# Fitting a minibinder to a DUF551 protein

How can a helical binder cover exposed hydrophobic side chains while satisfying the charged and polar groups beside them? That is the problem posed by this site on a DUF551 domain-containing protein from Enterobacteriaceae, where strands and loops mix leucine, valine and methionine with carboxylates and accessible backbone.

The target sequence: MLQGADGNSPDGWVACSDRMPTKQDGTVFLTWNSQYIGKELFLMGSFQCLKPEIITHWMPLPAAPQQEVNP

The starting minibinder, 93 residues long: SKFNISPKKAKRMGKNMLKNIKENGLDVDIVLDKIKVRIDKLDPSAALDFLAVLLALAMLDPKVAEKIKEKFGDKFEKYKDELKEFKKEIENS

Modelled complex:
């Protein structure tokens, strides 16, 4: 599992109880709420979604796939 | 000033929001609906900072500005004097 600048977990997910994103200026993150993955803006200390309190994990968006040939 | 956010910071955040919304295929109407729910739960001081960022965002794109007026017009009217002055500061920053 890869770890990014805002991630410490082997699978890339960071627990909100461990820390929140440092880029709080409208950067988009993947979020996990125990049922669904969301794409949410993080702005001024919170995820801009209907129920930010149920989000337990976040991670940076992965880079877009490079133009790789499927064999 | 009633704002905790600076004009430079609000301007940068508005630009970054618009960029990220467009680059990641987010629906601006849905994003704004989510922000409205958040703002309706905030105290006035925190709500003003969000409105400052929304003002900066509105200054960048006329279609987005129209949607912001639709969803936040009552809030913008409530704080119109403060936001009018803040807009001038964004333009000068």
């Amino acid at each position: 599992m890869l770890q990014g600048a805002d991630g410490n977990s082997p699978d890339g997910w960071v627990a909100c109880s461990d820390r929140m994103p440092t880029k709080q200026d409208g950067t988009v993150f993947l979020t996990w709420n125990s049922q669904y993955i969301g794409k949410e803006l993080f702005l001024m200390g919170s995820f801009q979604c209907l129920k930010p309190e149920i989000i337990t994990h976040w991670m940076p968006l992965p880079a877009a796939p490079q133009q790789e040939v499927n064999p | 000033s009633k704002f905790n956010i600076s004009p430079k910071k609000a301007k940068r955040m508005g630009k970054n929001m618009l960029k990220n919304i467009k680059e990641n295929g987010l629906d601006v109407d849905i994003v704004l609906d989510k922000i409205k729910v958040r703002i309706d739960k905030l105290d006035p001081s925190a709500a003003l900072d969000f409105l400052a960022v929304l003002l900066a965002l509105a200054m960048l794109d006329p279609k987005v500005a129209e949607k912001i007026k639709e969803k936040f017009g009552d809030k913008f009217e409530k704080y119109k004097d403060e936001l009018k002055e803040f807009k001038k500061e964004i333009e000068n920053s």

All structures and outcomes here come from computational prediction, and none has been tested by experiment.

At the start, binder helix 1 lays Met13, Met17 and Ile21 against target Met44, Leu43 and Leu41, while its Asn16 and Asn20 hydrogen-bond to target Asp25 and Gly26. Helix 2 meets target Glu40 and the loop from Gln48 to Leu50, and helix 3 brings Phe50 and Val53 to target Met44. Edits always refer to the binder, and each candidate is compared with the parent sequence, the best design so far.

## Candidate 1

Is N20I/I21F/K41L tolerated without loss of affinity? No, affinity is predicted to fall.

In binder helix 1, Ile20 touches target Thr27 and Val28 but cannot replace asparagine's hydrogen bond to the Gly26 backbone. Phe21 loses isoleucine's contact with target Leu41, and loop position 41 stays off the interface. The added hydrophobic bulk seems a poor trade for the original fit.

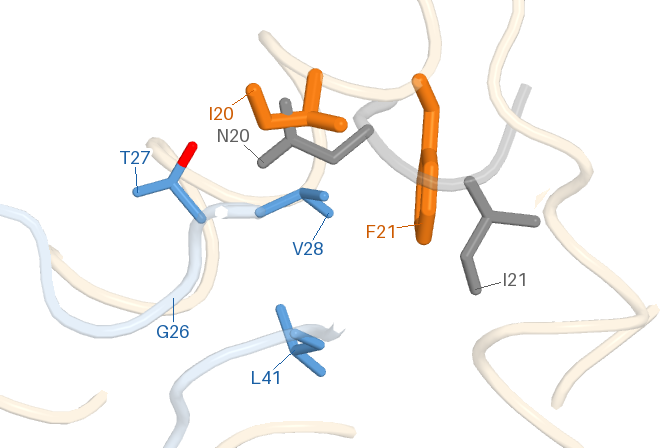
N20I and I21F beside target Gly26, Thr27, Val28 and Leu41, with old side chains gray, new ones orange and target residues blue. Throughout, dashed lines are the polar contacts of just the one model drawn; the discussion ignores those that don't recur across predictions.

## Candidate 2

Is N24H/G25E/D33A/F72L likely to harm binding? No, it is predicted to be beneficial.

At the end of helix 1, His24 keeps asparagine's contact with target Val28 and reaches Leu61, giving up a backbone hydrogen bond to target Lys39. Binder Asn16 gains a bond to target Thr27, and Asn20 switches from the target's Gly26 backbone to that of Val28. The other edited residues make no steady contact. Histidine's ring may cover the nonpolar patch better, but its contribution is not isolated. All four edits enter the parent sequence.

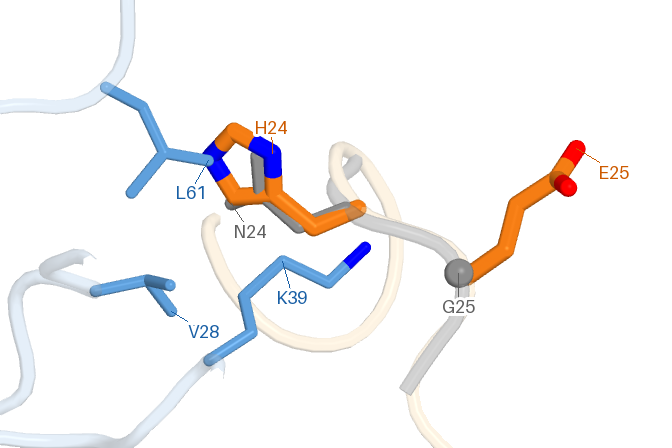
N24H and G25E with target Val28, Lys39 and Leu61.

## Candidate 3

Does N16Q/M17R/F50Y weaken or strengthen the association? It weakens it greatly in the prediction, leaving no reliable binding arrangement.

In the parent sequence, Met17 and Phe50 both rest on target Leu43. A charge and a hydroxyl may be costly to bury there, while the longer Gln16 may misplace the amide that bonds to target Asp25.

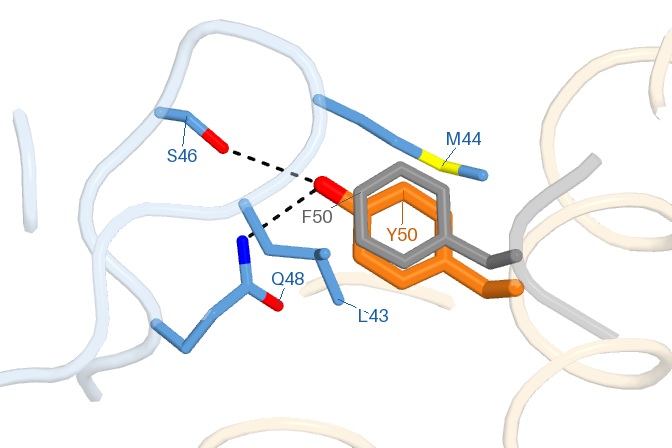
F50Y with target Leu43, Met44, Ser46 and Gln48.

## Candidate 4

Would you expect N16R/L26F/K34N/D49E to help the binder engage the target? No, it is expected to hinder engagement severely.

Binder Arg16 forms a salt bridge with target Asp25 but loses asparagine's hydrogen bonds. In helix 2, Asn34 bonds to the target's Cys49 backbone, giving up lysine's salt bridge to Glu40 and contact with Leu50. Extra packing by binder Phe26 and Glu49 apparently cannot compensate.

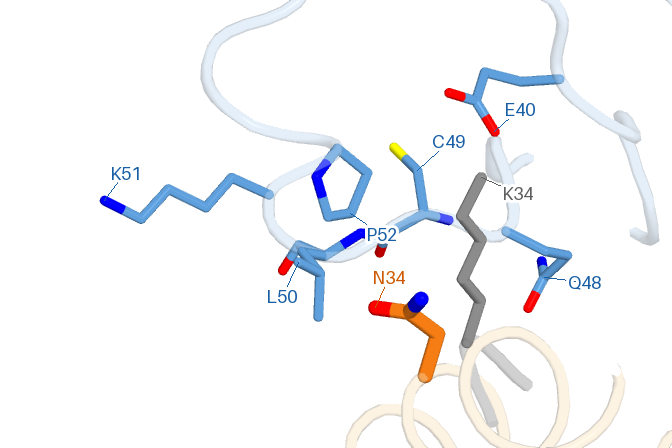
K34N with target Glu40 and the stretch from Gln48 to Pro52.

## Candidate 5

Any binding penalty from N16K/H24I/K34N? Yes, a large predicted penalty.

Binder Lys16 pairs with target Asp25 but drops the bond to its backbone. Ile24 touches target Lys39 in place of Leu61, and Asn34 again loses target Glu40 and Leu50. Matching a charge at position 16 may be worth less than the contacts surrendered.

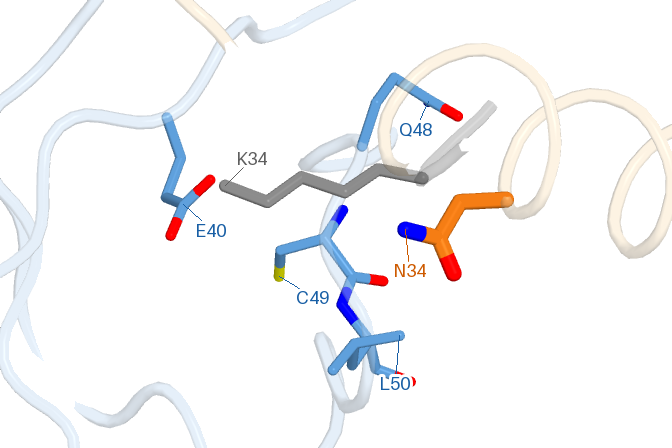
K34N with target Glu40, Gln48, Cys49 and Leu50.

## Candidate 6

Could M13L/N20Y/F50Y give the binder a tighter hold? No, the predicted hold is far looser, and the binder's placement is uncertain.

In the parent sequence, Met13 and Phe50 share target Met44, while Asn20 bonds to the target backbone. Tyrosine may be too large for that close approach at position 20, though the other edits could also contribute.

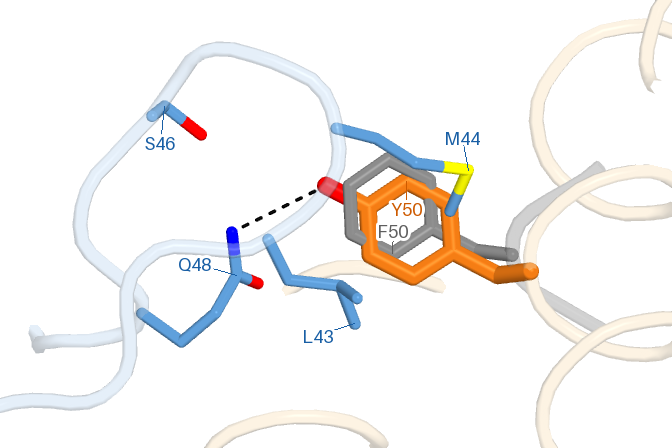
F50Y near target Leu43, Met44, Ser46 and Gln48.

## Candidate 7

Can the binder take I5L/M17F/K41A without losing affinity? No, computed affinity drops sharply.

Binder Phe17 keeps target Leu43 and adds Leu41, but binder Val53 loses target Met44. The loop edits remove only glancing contacts. A rigid ring replacing flexible methionine may disturb nearby packing, although the contacts do not explain so large a loss.

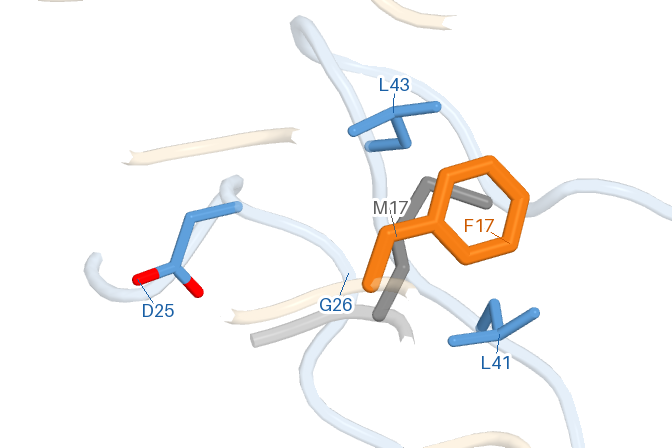
M17F with target Asp25, Gly26, Leu41 and Leu43.

## Candidate 8

Is N16D/L26M/K34Y/V53L likely to be harmful? Yes, it is predicted to be very harmful, with no dependable model of the complex.

Binder Asp16 would face target Asp25, so charge repulsion is a plausible cause. The candidate also removes the lysine that pairs with target Glu40 and reshapes the side chains resting on target Leu41 and Met44.

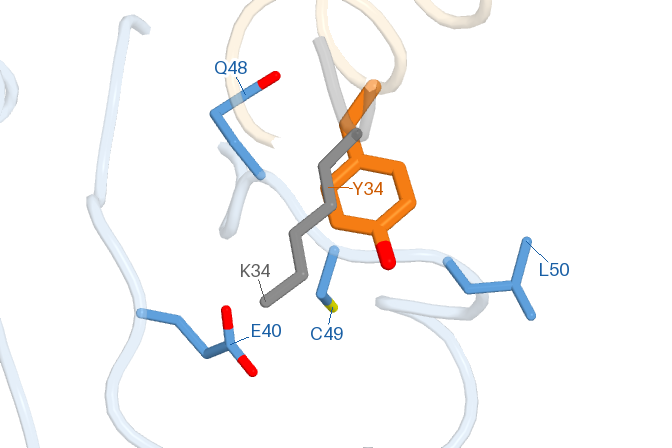
K34Y with target Glu40, Gln48, Cys49 and Leu50.

## Candidate 9

Does I5M/M17W/K34Y strengthen or weaken the association? The modelled association is much weaker, and its geometry is unresolved.

Tryptophan may overfill the space where binder Met17 meets target Leu43. Binder Ile5 only grazes the target in the parent sequence, and the effect of replacing Lys34 cannot be separated from the rest.

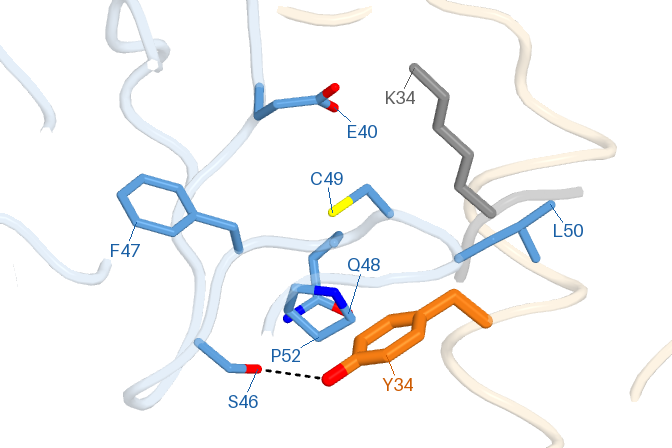
K34Y with target Glu40, Ser46 through Leu50, and Pro52.

## Candidate 10

Should N16K/M17F/I35T/R38E help engagement? No, it is predicted to hinder it badly, and no trustworthy complex emerges.

Besides altering helix 1 opposite target Asp25 and Leu43, this candidate shrinks binder Ile35, which lies against target Gln48, and reverses the charge of Arg38, which bonds to target Ser46. Disturbing both helices may leave too little to anchor the binder.

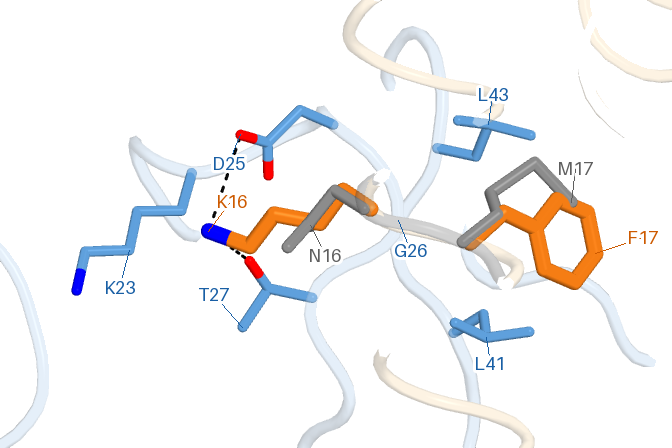
N16K and M17F with target Asp25, Gly26, Thr27, Leu41 and Leu43.

## Candidate 11

Does N16T/I35Y/F50L/V53R carry a binding penalty? Yes, the computed penalty is heavy, and the new contacts cannot be assigned.

In binder helix 3, Leu50 offers less surface than phenylalanine, and Arg53 brings a charge toward hydrophobic target Met44. Thr16 may be too short for asparagine's hydrogen bonds. Amid these changes, the effect of Tyr35 is unreadable.

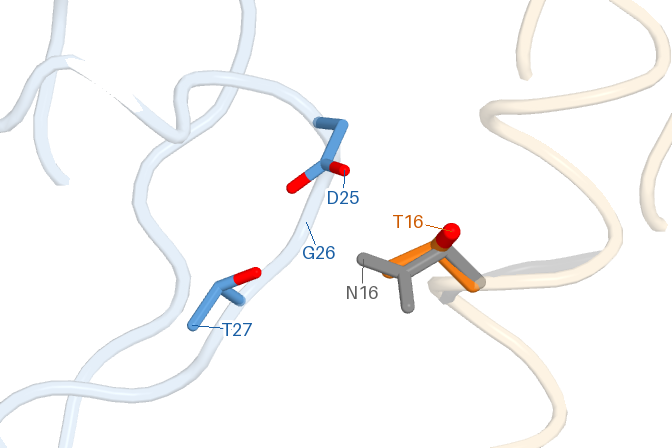
N16T, with the variant laid onto the parent sequence's pose, beside target Asp25, Gly26 and Thr27.

## Candidate 12

Could L26A/R38Y/K41R/F50Y tighten the binder's hold? No, a much looser hold is predicted, without a clear docking position.

Alanine probably cannot reach target Leu41 as binder Leu26 does, and Tyr38 replaces the arginine bonded to target Ser46. Tyr50 again adds a hydroxyl beside hydrophobic packing, while position 41 is peripheral.

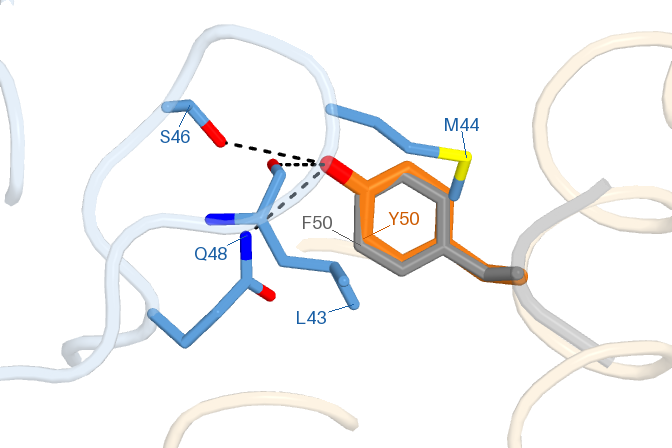
F50Y beside target Leu43, Met44, Ser46 and Gln48.

## Candidate 13

Is M13V/N16K/L26F tolerated with affinity intact? No, predicted affinity falls a long way.

The shorter binder Val13 loses target Met44, and Lys16 gains a salt bridge to target Asp25 at the expense of the backbone bond. Phe26 spreads from target Leu41 onto Val28, Lys39 and Glu40, but this broader loop contact seems unable to offset the changes in helix 1.

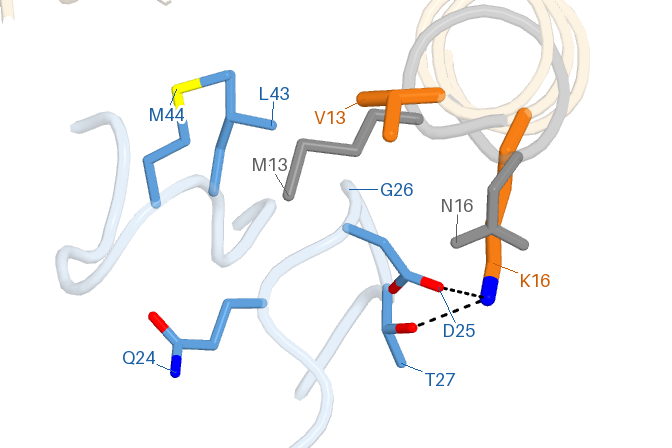
N16K and M13V with target Gln24 through Thr27, Leu43 and Met44.

## Candidate 14

Is L26A/K34R/F50Y likely to damage binding? Yes, severe damage is predicted.

Binder Tyr50 keeps its packing and adds hydrogen bonds to target Ser46, Gln48 and the Leu43 backbone. However, binder Ala26 and Val31 both lose target Leu41, and Arg34 retains the bridge to target Glu40 but loses Leu50. The new bonds may barely repay the cost of stripping water from the hydroxyl, leaving the lost packing uncompensated.

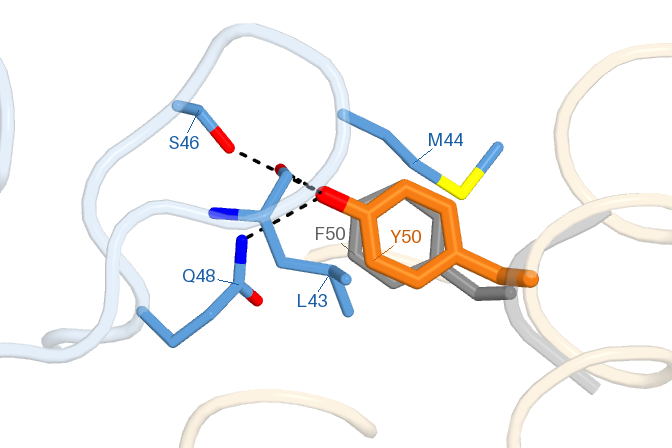
F50Y among target Leu43, Met44, Ser46 and Gln48.

## Candidate 15

Does L26E/V31I/K34D/R38E weaken or strengthen the association? It is predicted to weaken it drastically, with no convincing bound structure.

Binder Asp34 could turn an attraction to target Glu40 into repulsion, and Glu38 adds more negative charge nearby. Glu26 and Ile31 also change the hydrophobic cover over target Leu41, a poor partner for a carboxylate.

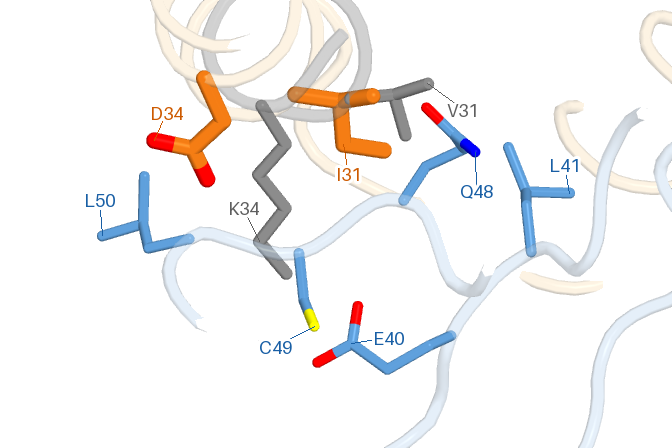
K34D and V31I, with the variant laid onto the parent sequence's pose, near target Glu40, Leu41 and Gln48 through Leu50.

## Candidate 16

Would you expect M17L/N20L/D49V to aid engagement? No, modelled engagement is far poorer, and the binder cannot be placed reliably.

Binder Leu20 cannot make asparagine's side-chain bond to the target backbone, and branched Leu17 may fit target Leu43 less well than methionine. Binder Asp49 only brushes target Met44, so valine has little obvious contact to improve.

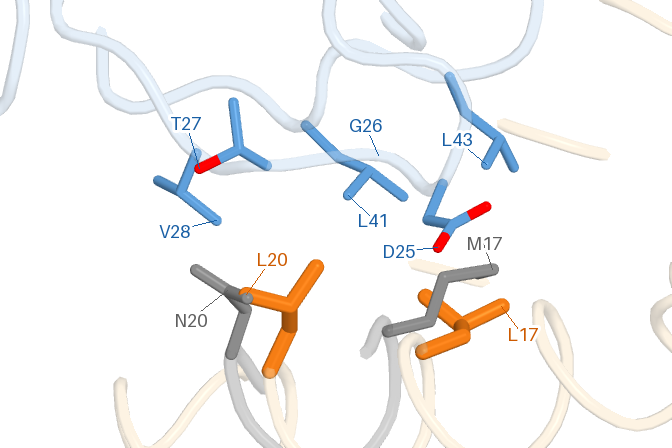
N20L and M17L with target Asp25 through Val28, Leu41 and Leu43.

## Candidate 17

Any binding penalty from K34F/I35Y/K41P? None; the prediction is a bonus.

In helix 2, Phe34 gives up target Glu40 and Leu50, keeps Gln48 and Cys49, and reaches Ser46 and Pro52. Tyr35 adds a hydrogen bond to the packing against target Gln48, while Pro41 makes no steady contact. Binder Ile21 regains target Leu41 and Ile30 meets target Cys49, as Asn20 returns to target Gly26 and Asn16 releases Thr27.

The rings may fit this loop well enough to outweigh the lost salt bridge. I35Y also appears in candidate 11, a reminder that a poor combination does not condemn every member. All three edits join the parent sequence.

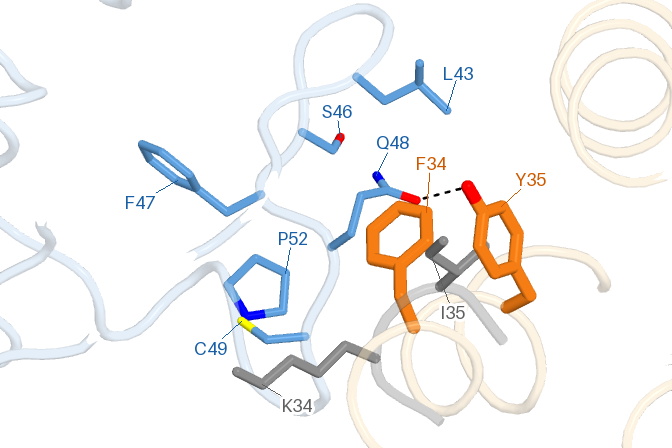
K34F and I35Y, with the old binder laid onto the new pose, near target Ser46, Gln48, Cys49 and Pro52.

## Candidate 18

Could F34K/Y35I/F86Y give a tighter hold? No, the predicted hold is looser.

Binder Lys34 recovers target Glu40 and Leu50 but loses Ser46 and Pro52, and Ile35 lacks the hydrogen bond to target Gln48. Because binder Pro41 remains, the result points to the aromatic pair as useful. It does not separate the two rings or exclude an effect of Tyr86, which lies off the interface in helix 4.

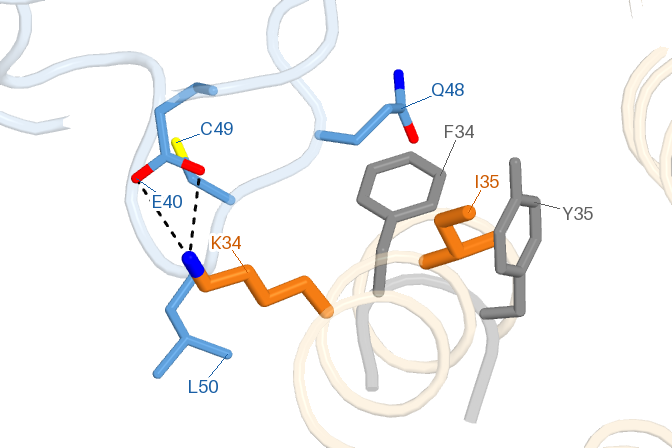
F34K and Y35I, with the old binder laid onto the new pose, near target Glu40, Gln48, Cys49 and Leu50.

## What the target asks of a binder

Candidate 17 is the best design overall. It carries N24H/G25E/D33A/K34F/I35Y/K41P/F72L, has a confidently modelled interface and is predicted to bind far better than the starting design.

Its sequence: SKFNISPKKAKRMGKNMLKNIKEHELDVDIVLAFYKVRIDPLDPSAALDFLAVLLALAMLDPKVAEKIKEKLGDKFEKYKDELKEFKKEIENS

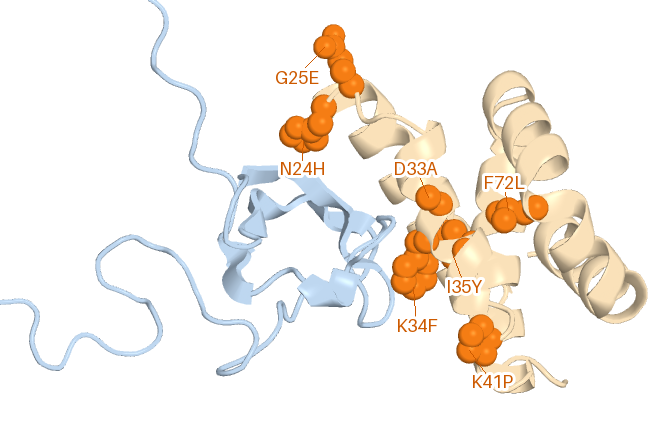
The whole final complex, with the target pale blue, the binder pale orange and side chains that differ from the start as orange spheres.

The predictions favor closely fitted hydrophobic side chains over target Leu41, Leu43 and Met44, supplied by binder Met13, Met17, Ile21, Leu26, Val31, Phe50 and Val53. Beside this patch they favor small neutral amides, with binder Asn16 and Asn20 bonding to target Asp25 and the nearby backbone, and binder His24 resting on target Val28.

Along the target's Ser46 to Glu53 stretch, they favor binder Phe34 and Tyr35 together, for aromatic packing and a hydrogen bond to target Gln48. In the final complex, binder Ile30 and Ala33 touch target Cys49 and Leu50, while Arg38 bonds to the target's Leu50 backbone and pairs with Glu53.

The predictions disfavor combinations that replace binder Asn16, Met17 or Asn20, put tyrosine at position 50, trim hydrophobic contacts or add acidic residues to the binding face of helix 2. Since every candidate carries several edits, these preferences are inferences. An added salt bridge or hydrogen bond should always be weighed against the fit that is lost with it.